# Fitting a nanobody to an acidic site on an MTH865 family protein

Carboxylates and backbone carbonyls are well solvated in water, so a binder that covers them must offer partners in return. The site considered here, on an MTH865 family protein from Halorubellus, mixes such groups with proline and aromatic rings across a loop and neighbouring helices. Which side chains suit that mixture?

Target sequence (possibly a single domain): MPEDATKWSSVERDREAAERAVRQRLAVVLADVAFPVEDQLAVAAAVDAPHSQRVTVGDRRFTAMELAVRLEPYQDFPYESLDALVDDVVAGLREEELL

Starting nanobody: QVQLVESGGGSVQAGGSLRLSCAASGRTDGIKLMAWFRQAPGKERENVAVIRLKRGTAYYAESVKGRFTISRDNAKNTVYLQMNSLKPEDTAVYYCAALDRLTKYPERPEEYGYWGQGTQVTVSS

Computed backbone of the complex, before any changes:
């Protein structure tokens, strides 16, 4: 096997692990959001301590508030479920090259 | 695979109106943005309007605000561009475009993955 193919597989596994960790953490951070949720303000109102709660994305840490601001262009409210909201968060992280 | 087909182009006198349609077919359930672009002879392709399909939120280029309206009919997988108070400088080929993700640069044509063939709009004095 070529070494480039093996390295590519390892990078993809690391990205998948980082995504799983983000999804697991967001399930905790967003646990109190009621669905359907109509806008970012409603999300922010349900998040405890948004300026101090942390989410690790790969090797970087963000507060919940920093992520909300950074990812605002990638949100498509309203959301009917947590999974729908988190899918767009993850898509935004990929677009920002953080995942 | 998504196919986009524009219709409604033509010739009109200044001050007149036209309504463009763009019908989407194929795997349309993942499309999040649709947009109109235009290209006049000797000019670069420029954004005219963008619509987010879910809520119907619209953005307009400054040169068309108040005269053009983008709308959508999700049941028909179709977007429209109502063009009122047309001016000779609106003369261009109008293109429909679609994107299966959100972007912070929805005005940039290189963001879009699907394009129609274009329809000519000609506005005479």
């Amino acid at each position: 096997m070529p070494e480039d193919a093996t390295k590519w597989s390892s990078v993809e596994r690391d990205r998948e692990a980082a995504e799983r960790a983000v999804r697991q953490r967001l399930a905790v951070v967003l646990a109190d959001v009621a669905f359907p949720v109509e806008d970012q303000l409603a999300v922010a109102a349900a998040v405890d301590a948004p300026h101090s709660q942390r989410v690790t994305v790969g090797d970087r840490r963000f507060t919940a508030m920093e992520l909300a601001v950074r990812l605002e262009p990638y949100q498509d409210f309203p959301y009917e479920s947590l999974d729908a909201l988190v899918d767009d968060v993850v898509a935004g992280l990929r677009e920002e090259e953080l995942l | 695979q998504v196919q986009l087909v524009e219709s409604g182009g033509g010739s009109v006198q200044a001050g007149g109106s036209l309504r463009l349609s763009c019908a989407a077919s194929g795997r349309t359930d993942g499309i999040k943005l649709m947009a109109w672009f235009r290209q006049a002879p000797g000019k670069e392709r420029e954004n005219v309007a963008v619509i987010r399909l879910k809520r119907g939120t619209a953005y307009y280029a400054e040169s068309v605000k108040g005269r053009f309206t983008i709308s959508r009919d999700n049941a028909k997988n179709t977007v429209y561009l109502q063009m009122n108070s047309l001016k000779p400088e609106d003369t261009a080929v109008y293109y429909c475009a679609a994107l299966d993700r959100l972007t912070k640069y929805p005005e940039r044509p290189e963001e879009y993955g699907y394009w129609g063939q274009g329809t000519q709009v000609t506005v005479s004095s």

Every structure and outcome here is computed by a model, with nothing measured in an assay. Numbering runs sequentially along each chain, not by an antibody scheme. Each round mutates the baseline, the best design so far, and all mutated residues are the nanobody's.

## The Asp76 loop and its helical edge

Round 1. What does histidine in place of Lys54, in CDR2, do?

Prediction: The mutation is harmful and is dropped. Lys54 packs against target Asp76 and hydrogen-bonds to the backbone of Asp76 and Pro78. Histidine touches both but loses the Pro78 bond, while binder Arg55 loses its bond to the target's Phe77 backbone. A shorter, mostly neutral ring probably serves these carbonyls less well.

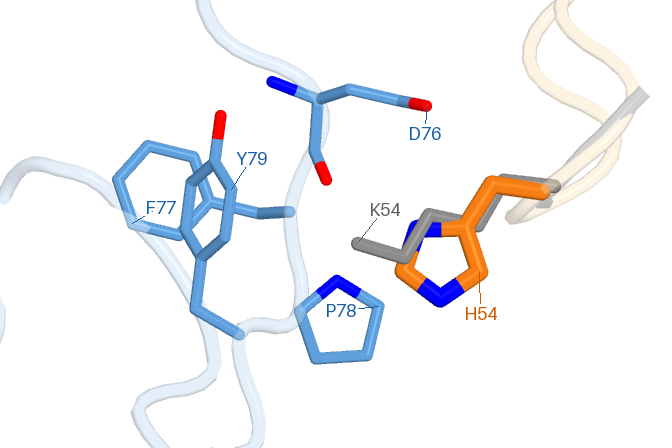
Histidine (new side chain, orange) in place of Lys54 (old, gray), near target Asp76, Phe77 and Pro78 (blue). Throughout, dashed lines are the polar contacts of just the one model drawn; a bond that most other predictions lack is treated as absent in the text.

Round 2. How does histidine in place of Lys104, in CDR3, fare?

Prediction: Predicted affinity decreases sharply, so lysine stays. Lys104 lies against target Pro73 and forms a salt bridge with Glu96. Histidine may lack the reach and charge for this, though the model cannot place the variant reliably.

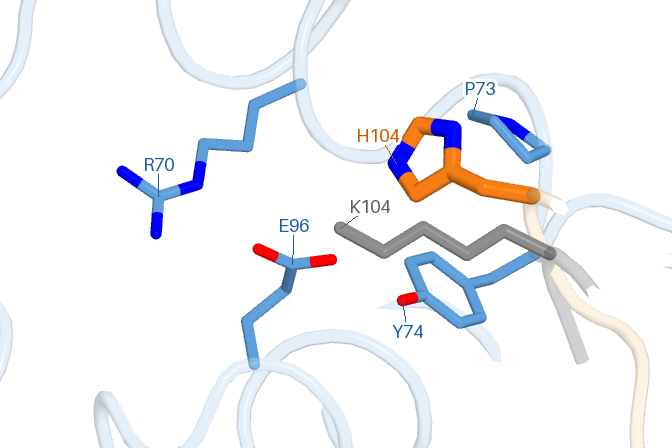
Histidine in place of Lys104, near target Pro73, Tyr74 and Glu96.

Round 3. What about histidine in place of Lys54 together with serine in place of Lys104?

Prediction: The pair is a large predicted loss and is discarded. It removes the lysines facing the Asp76 loop and Glu96, and no dependable complex emerges. This round alone cannot divide the blame.

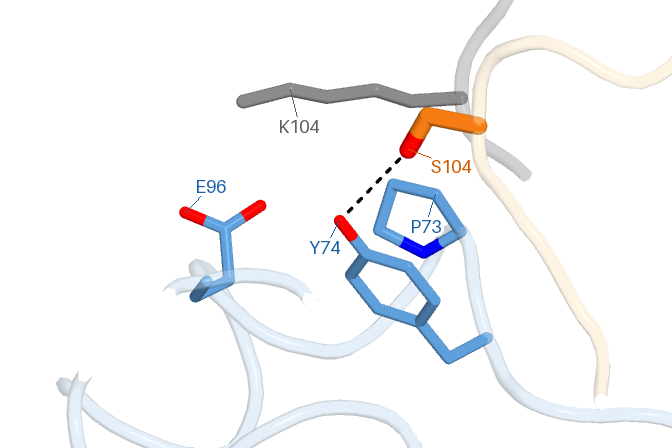
Serine in place of Lys104, near target Pro73, Tyr74 and Glu96.

Round 4. What follows from glycine in place of Arg52 and proline in place of Arg55, both in CDR2?

Prediction: They are predicted to impair binding severely, and the baseline stands. Arg52 hydrogen-bonds to the target backbone at Pro73 and Gln75. Arg55 bonds to the backbone of Glu38 and Phe77, pairs with Glu38's charge and rests on Phe77. Neither replacement can supply those bonds, and both could reshape CDR2, but the resulting pose is too uncertain to say.

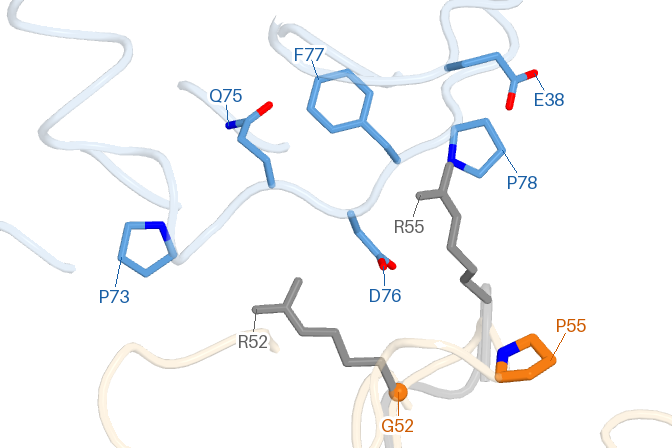
Glycine in place of Arg52 and proline in place of Arg55, laid onto the earlier pose near target Glu38, Pro73, Gln75 and Phe77.

## CDR3 against Tyr74, Glu95 and Glu96

Round 5. What does tyrosine in place of Arg101, in CDR3, change?

Prediction: It is predicted to be harmless but no better, so arginine stays. Both residues pack against target Glu95, with tyrosine exchanging the salt bridge for a hydrogen bond. Binder Leu102 also slips off target Gln75. A neutral donor appears sufficient at position 101.

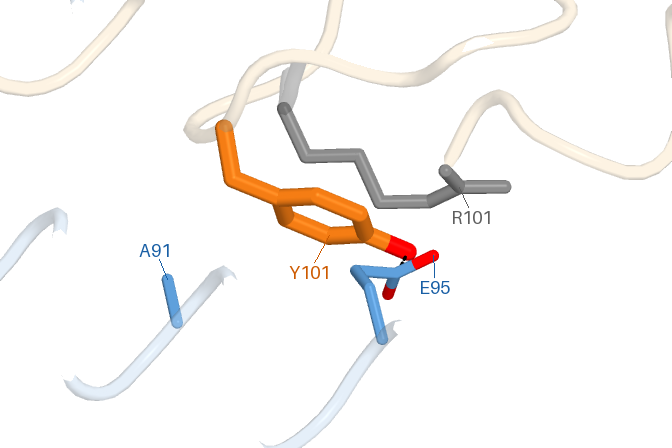
Tyrosine in place of Arg101, near target Ala91 and Glu95.

Round 6. How does methionine in place of neighbouring Leu102 compare?

Prediction: Predicted affinity increases, and this becomes the baseline. Leucine packs against target Tyr74, Gln75 and Asp76. Methionine gives up Gln75, but binder Lys54 gains a salt bridge with Asp76. The flexible, unbranched chain may let charged groups settle around that aspartate.

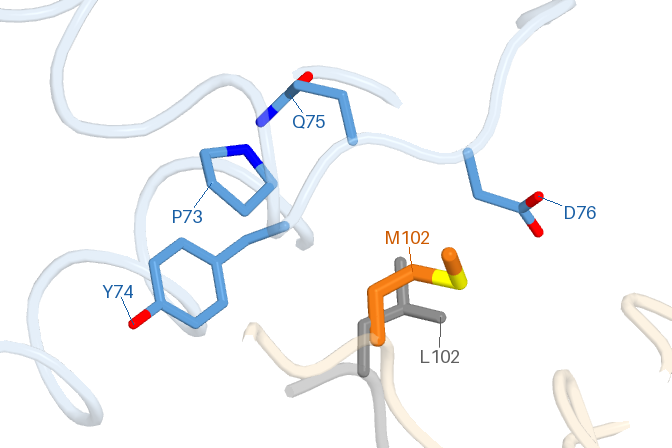
Methionine in place of Leu102, near target Tyr74, Gln75 and Asp76.

Round 7. What happens with glycine in place of Arg101?

Prediction: The variant is inferior by the score and is set aside. Position 101 no longer holds target Glu95, and binder Lys32 and Arg52 lose the salt bridges they now make with Asp76. Together with the tyrosine result, this suggests that a side chain reaching Glu95 steadies the wider interface.

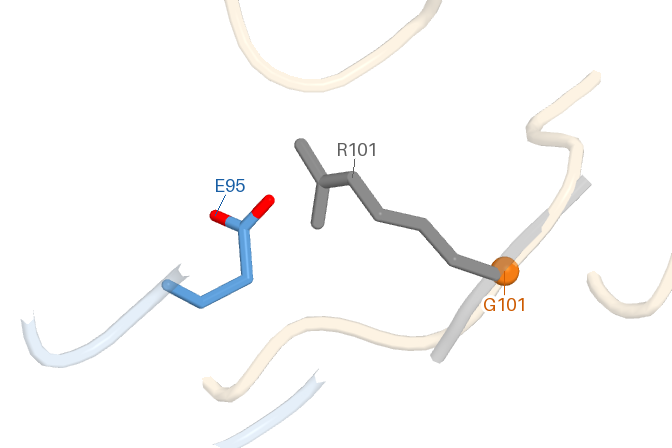
Glycine in place of Arg101, near target Glu95.

Round 8. And lysine in place of Arg101?

Prediction: Predicted affinity barely moves, so the baseline remains. Lysine reproduces arginine's packing and salt bridge with target Glu95. Binder Glu111 is no longer close to that like charge, but no net benefit appears.

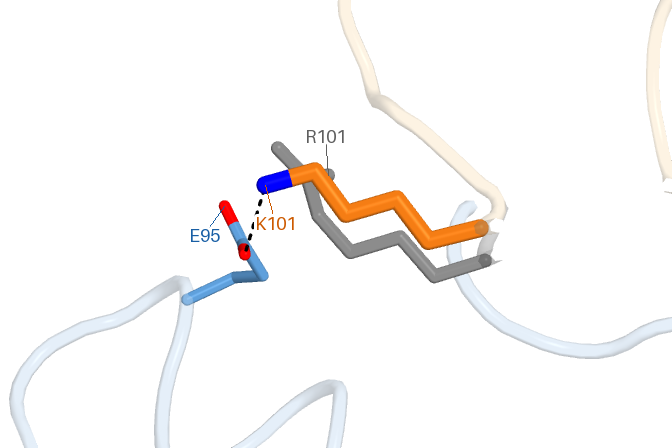
Lysine in place of Arg101, near target Glu95.

Round 9. What does serine in place of Lys104 do alone?

Prediction: It is strongly harmful in the model and is not kept. Lys104 now packs against target Pro73 and Tyr74 while pairing with Glu96. Serine is probably too short for either role, and no trustworthy pose results. This mutation could by itself account for round 3.

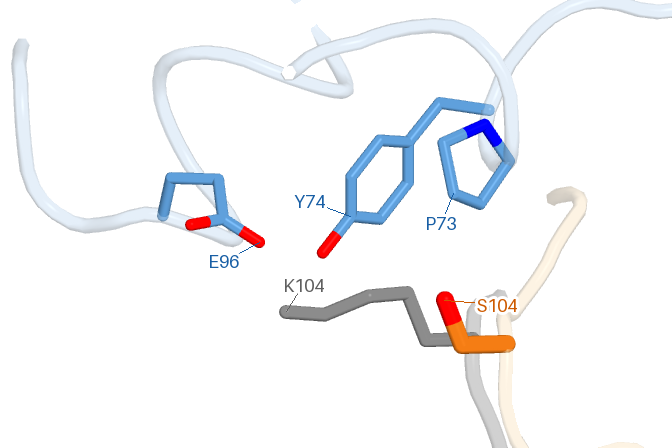
Serine in place of Lys104, near target Pro73, Tyr74 and Glu96.

## Around the target's Pro73 to Pro78 stretch

Round 10. What is the effect of isoleucine in place of Lys54?

Prediction: A large predicted loss follows, so lysine stays. Isoleucine keeps only the packing against target Pro78, forfeiting the backbone hydrogen bonds and all contact with Asp76. Together with histidine's result, this points to a need for a long, charged donor.

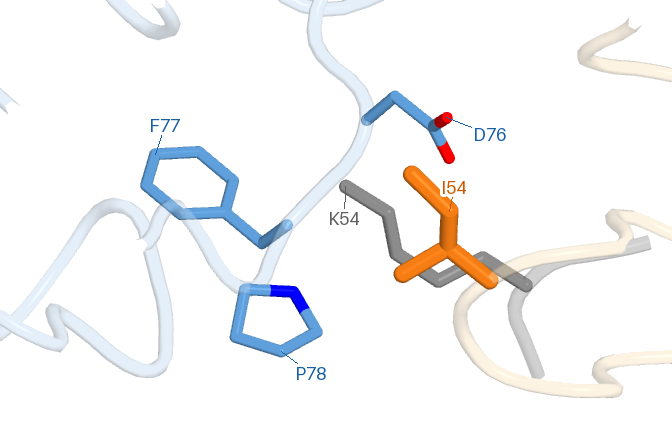
Isoleucine in place of Lys54, near target Asp76, Phe77 and Pro78.

Round 11. How do glutamine in place of Arg52 and arginine in place of Lys54 fare together?

Prediction: The combination is predicted to impair binding and is dropped. Arg54 preserves lysine's contacts with target Asp76 and Pro78, whereas Gln52 reduces a salt bridge with Asp76 to a hydrogen bond. The lost charge is a plausible cause, but neither mutation is tested alone.

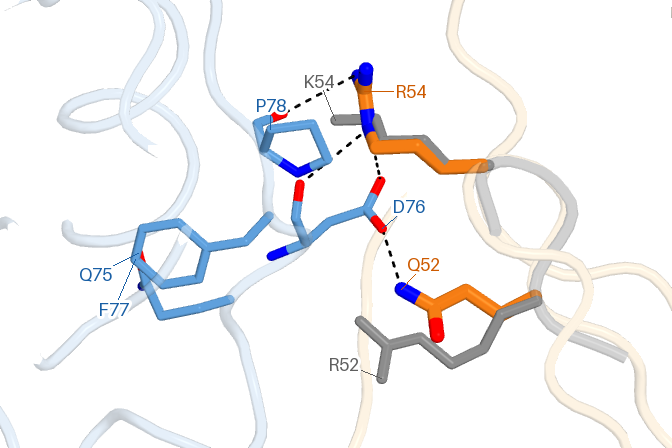
Glutamine in place of Arg52 and arginine in place of Lys54, near target Gln75, Asp76, Phe77 and Pro78.

Round 12. What about methionine in place of Lys104?

Prediction: Predicted affinity decreases steeply, and lysine again stays. Methionine still touches target Pro73 but loses Tyr74 and the Glu96 salt bridge. Length alone seems insufficient: the histidine, serine and methionine variants all lack lysine's flexible chain tipped with a charge.

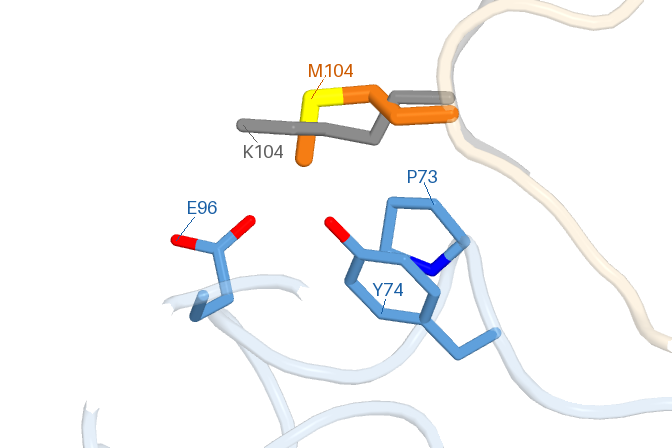
Methionine in place of Lys104, near target Pro73, Tyr74 and Glu96.

Round 13. What does valine in place of Arg55 do?

Prediction: It is predicted to be helpful and joins Met102 in the baseline. Arginine's hydrogen bonds to the target backbone at Glu38 and Phe77 disappear, and valine only grazes Phe77 and Pro78. Binder Arg52, however, gains a bond to the Phe77 backbone. A compact, branched residue may help by positioning its neighbours.

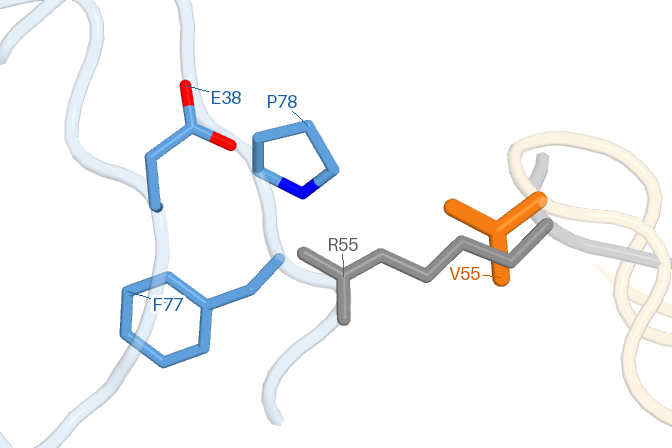
Valine in place of Arg55, near target Glu38, Phe77 and Pro78.

## The carboxylates of Asp76, Asp88 and Glu95

Round 14. What comes of proline in place of Asp100 and lysine in place of Glu111, both in CDR3?

Prediction: The pair is level with the baseline by the score and is not carried forward. Position 100 has no lasting target contact either way. Lys111 turns a like-charge encounter with target Glu95 into a salt bridge, and binder Thr103 gains a hydrogen bond to Glu95, while Arg101 stops packing against it. These changes may cancel, or proline may carry a cost.

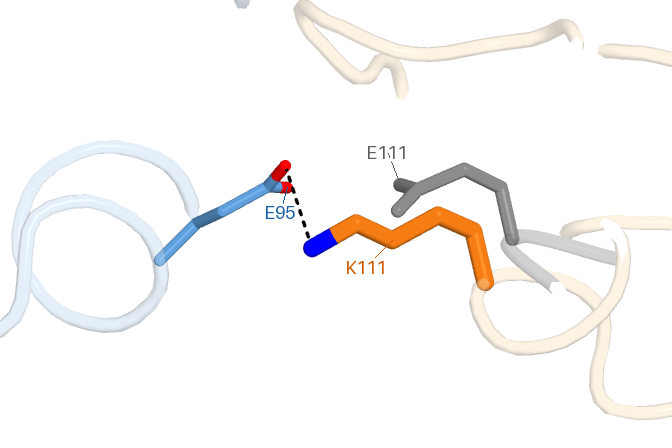
Lysine in place of Glu111, near target Glu95.

Round 15. How does serine in place of Val55 compare?

Prediction: This is a predicted loss, so valine stays. Serine brushes only target Phe77. Binder Arg52 and Lys54 lose their Asp76 salt bridges, and Arg52 loses its Phe77 backbone bond. Smallness is apparently not enough, and valine's nonpolar branch may be what supports CDR2.

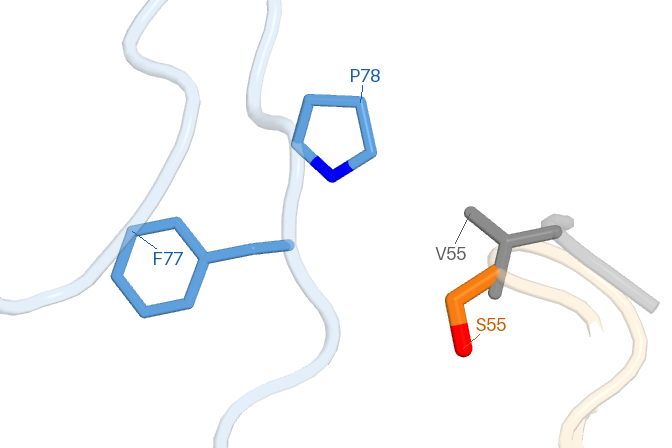
Serine in place of Val55, near target Phe77 and Pro78.

Round 16. What follows from glycine in place of Lys32, in CDR1, and histidine in place of Arg101?

Prediction: The variant is far inferior by the score and is discarded. Lys32 packs against target Asp76 and forms salt bridges with it and Asp88, all of which glycine loses. His101 touches Ala91 and Glu95, trading the Glu95 salt bridge for a hydrogen bond, and binder Arg52 releases the Phe77 backbone. Since a similar trade is harmless with tyrosine, Gly32 is the likelier cause, though it is not isolated.

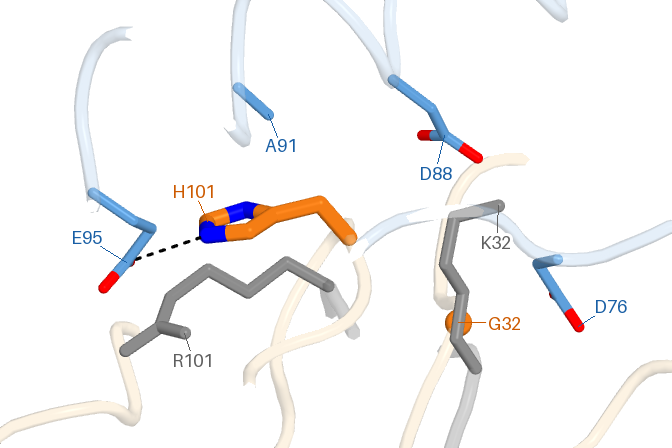
Glycine in place of Lys32 and histidine in place of Arg101, near target Asp76, Asp88, Ala91 and Glu95.

Round 17. What do arginine in place of Lys32 and lysine in place of Glu111 do together?

Prediction: They are predicted to improve binding, and both are kept. Arg32 retains the salt bridges with target Asp76 and Asp88, without the packing against Asp76. Lys111 replaces repulsion from Glu95 with a salt bridge, and binder Thr103 again hydrogen-bonds there. Better charge matching is a plausible reason, but neither mutation can be credited alone. Binder Lys104 loses its Glu96 salt bridge, so that pairing may not fully explain why lysine matters there.

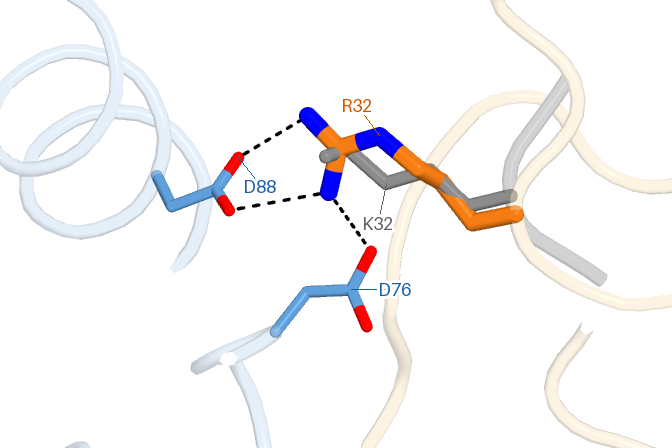
Arginine in place of Lys32, near target Asp76 and Asp88.

## What this target wants

The best design carries Arg32, Val55, Met102 and Lys111. It is far superior to the start by the score, and its interface is modelled with confidence.

Final nanobody: QVQLVESGGGSVQAGGSLRLSCAASGRTDGIRLMAWFRQAPGKERENVAVIRLKVGTAYYAESVKGRFTISRDNAKNTVYLQMNSLKPEDTAVYYCAALDRMTKYPERPEKYGYWGQGTQVTVSS

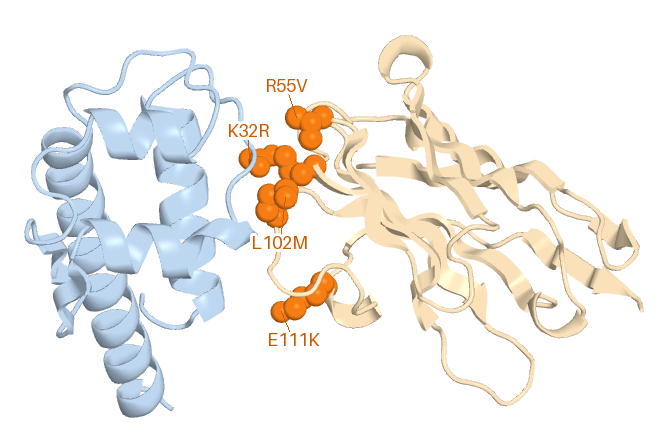
The final complex, with the target pale blue, the nanobody pale orange and side chains that differ from the start as orange spheres.

The predictions favor long, positive side chains at binder positions 32, 52 and 54, gathered around target Asp76, with position 32 also reaching Asp88 and position 54 bonding to the loop backbone. At target Glu95, they favor a side chain from position 101 that can reach and bond to it, whether arginine, lysine or tyrosine. Binder Thr103 and Lys111 add partners there, although Lys111 is part of a gain only alongside Arg32.

Against target Tyr74, the model prefers methionine to leucine at binder position 102, and lysine at 104, which also lies along Pro73. At 55, it prefers valine to arginine or serine, so more positive charge is not always better. The predictions argue against replacing Lys104 with histidine, serine or methionine, putting histidine or isoleucine at 54, or cutting 101 back to glycine. Removing the charge at 32 or 52 also looks costly, though that evidence comes only from paired mutations.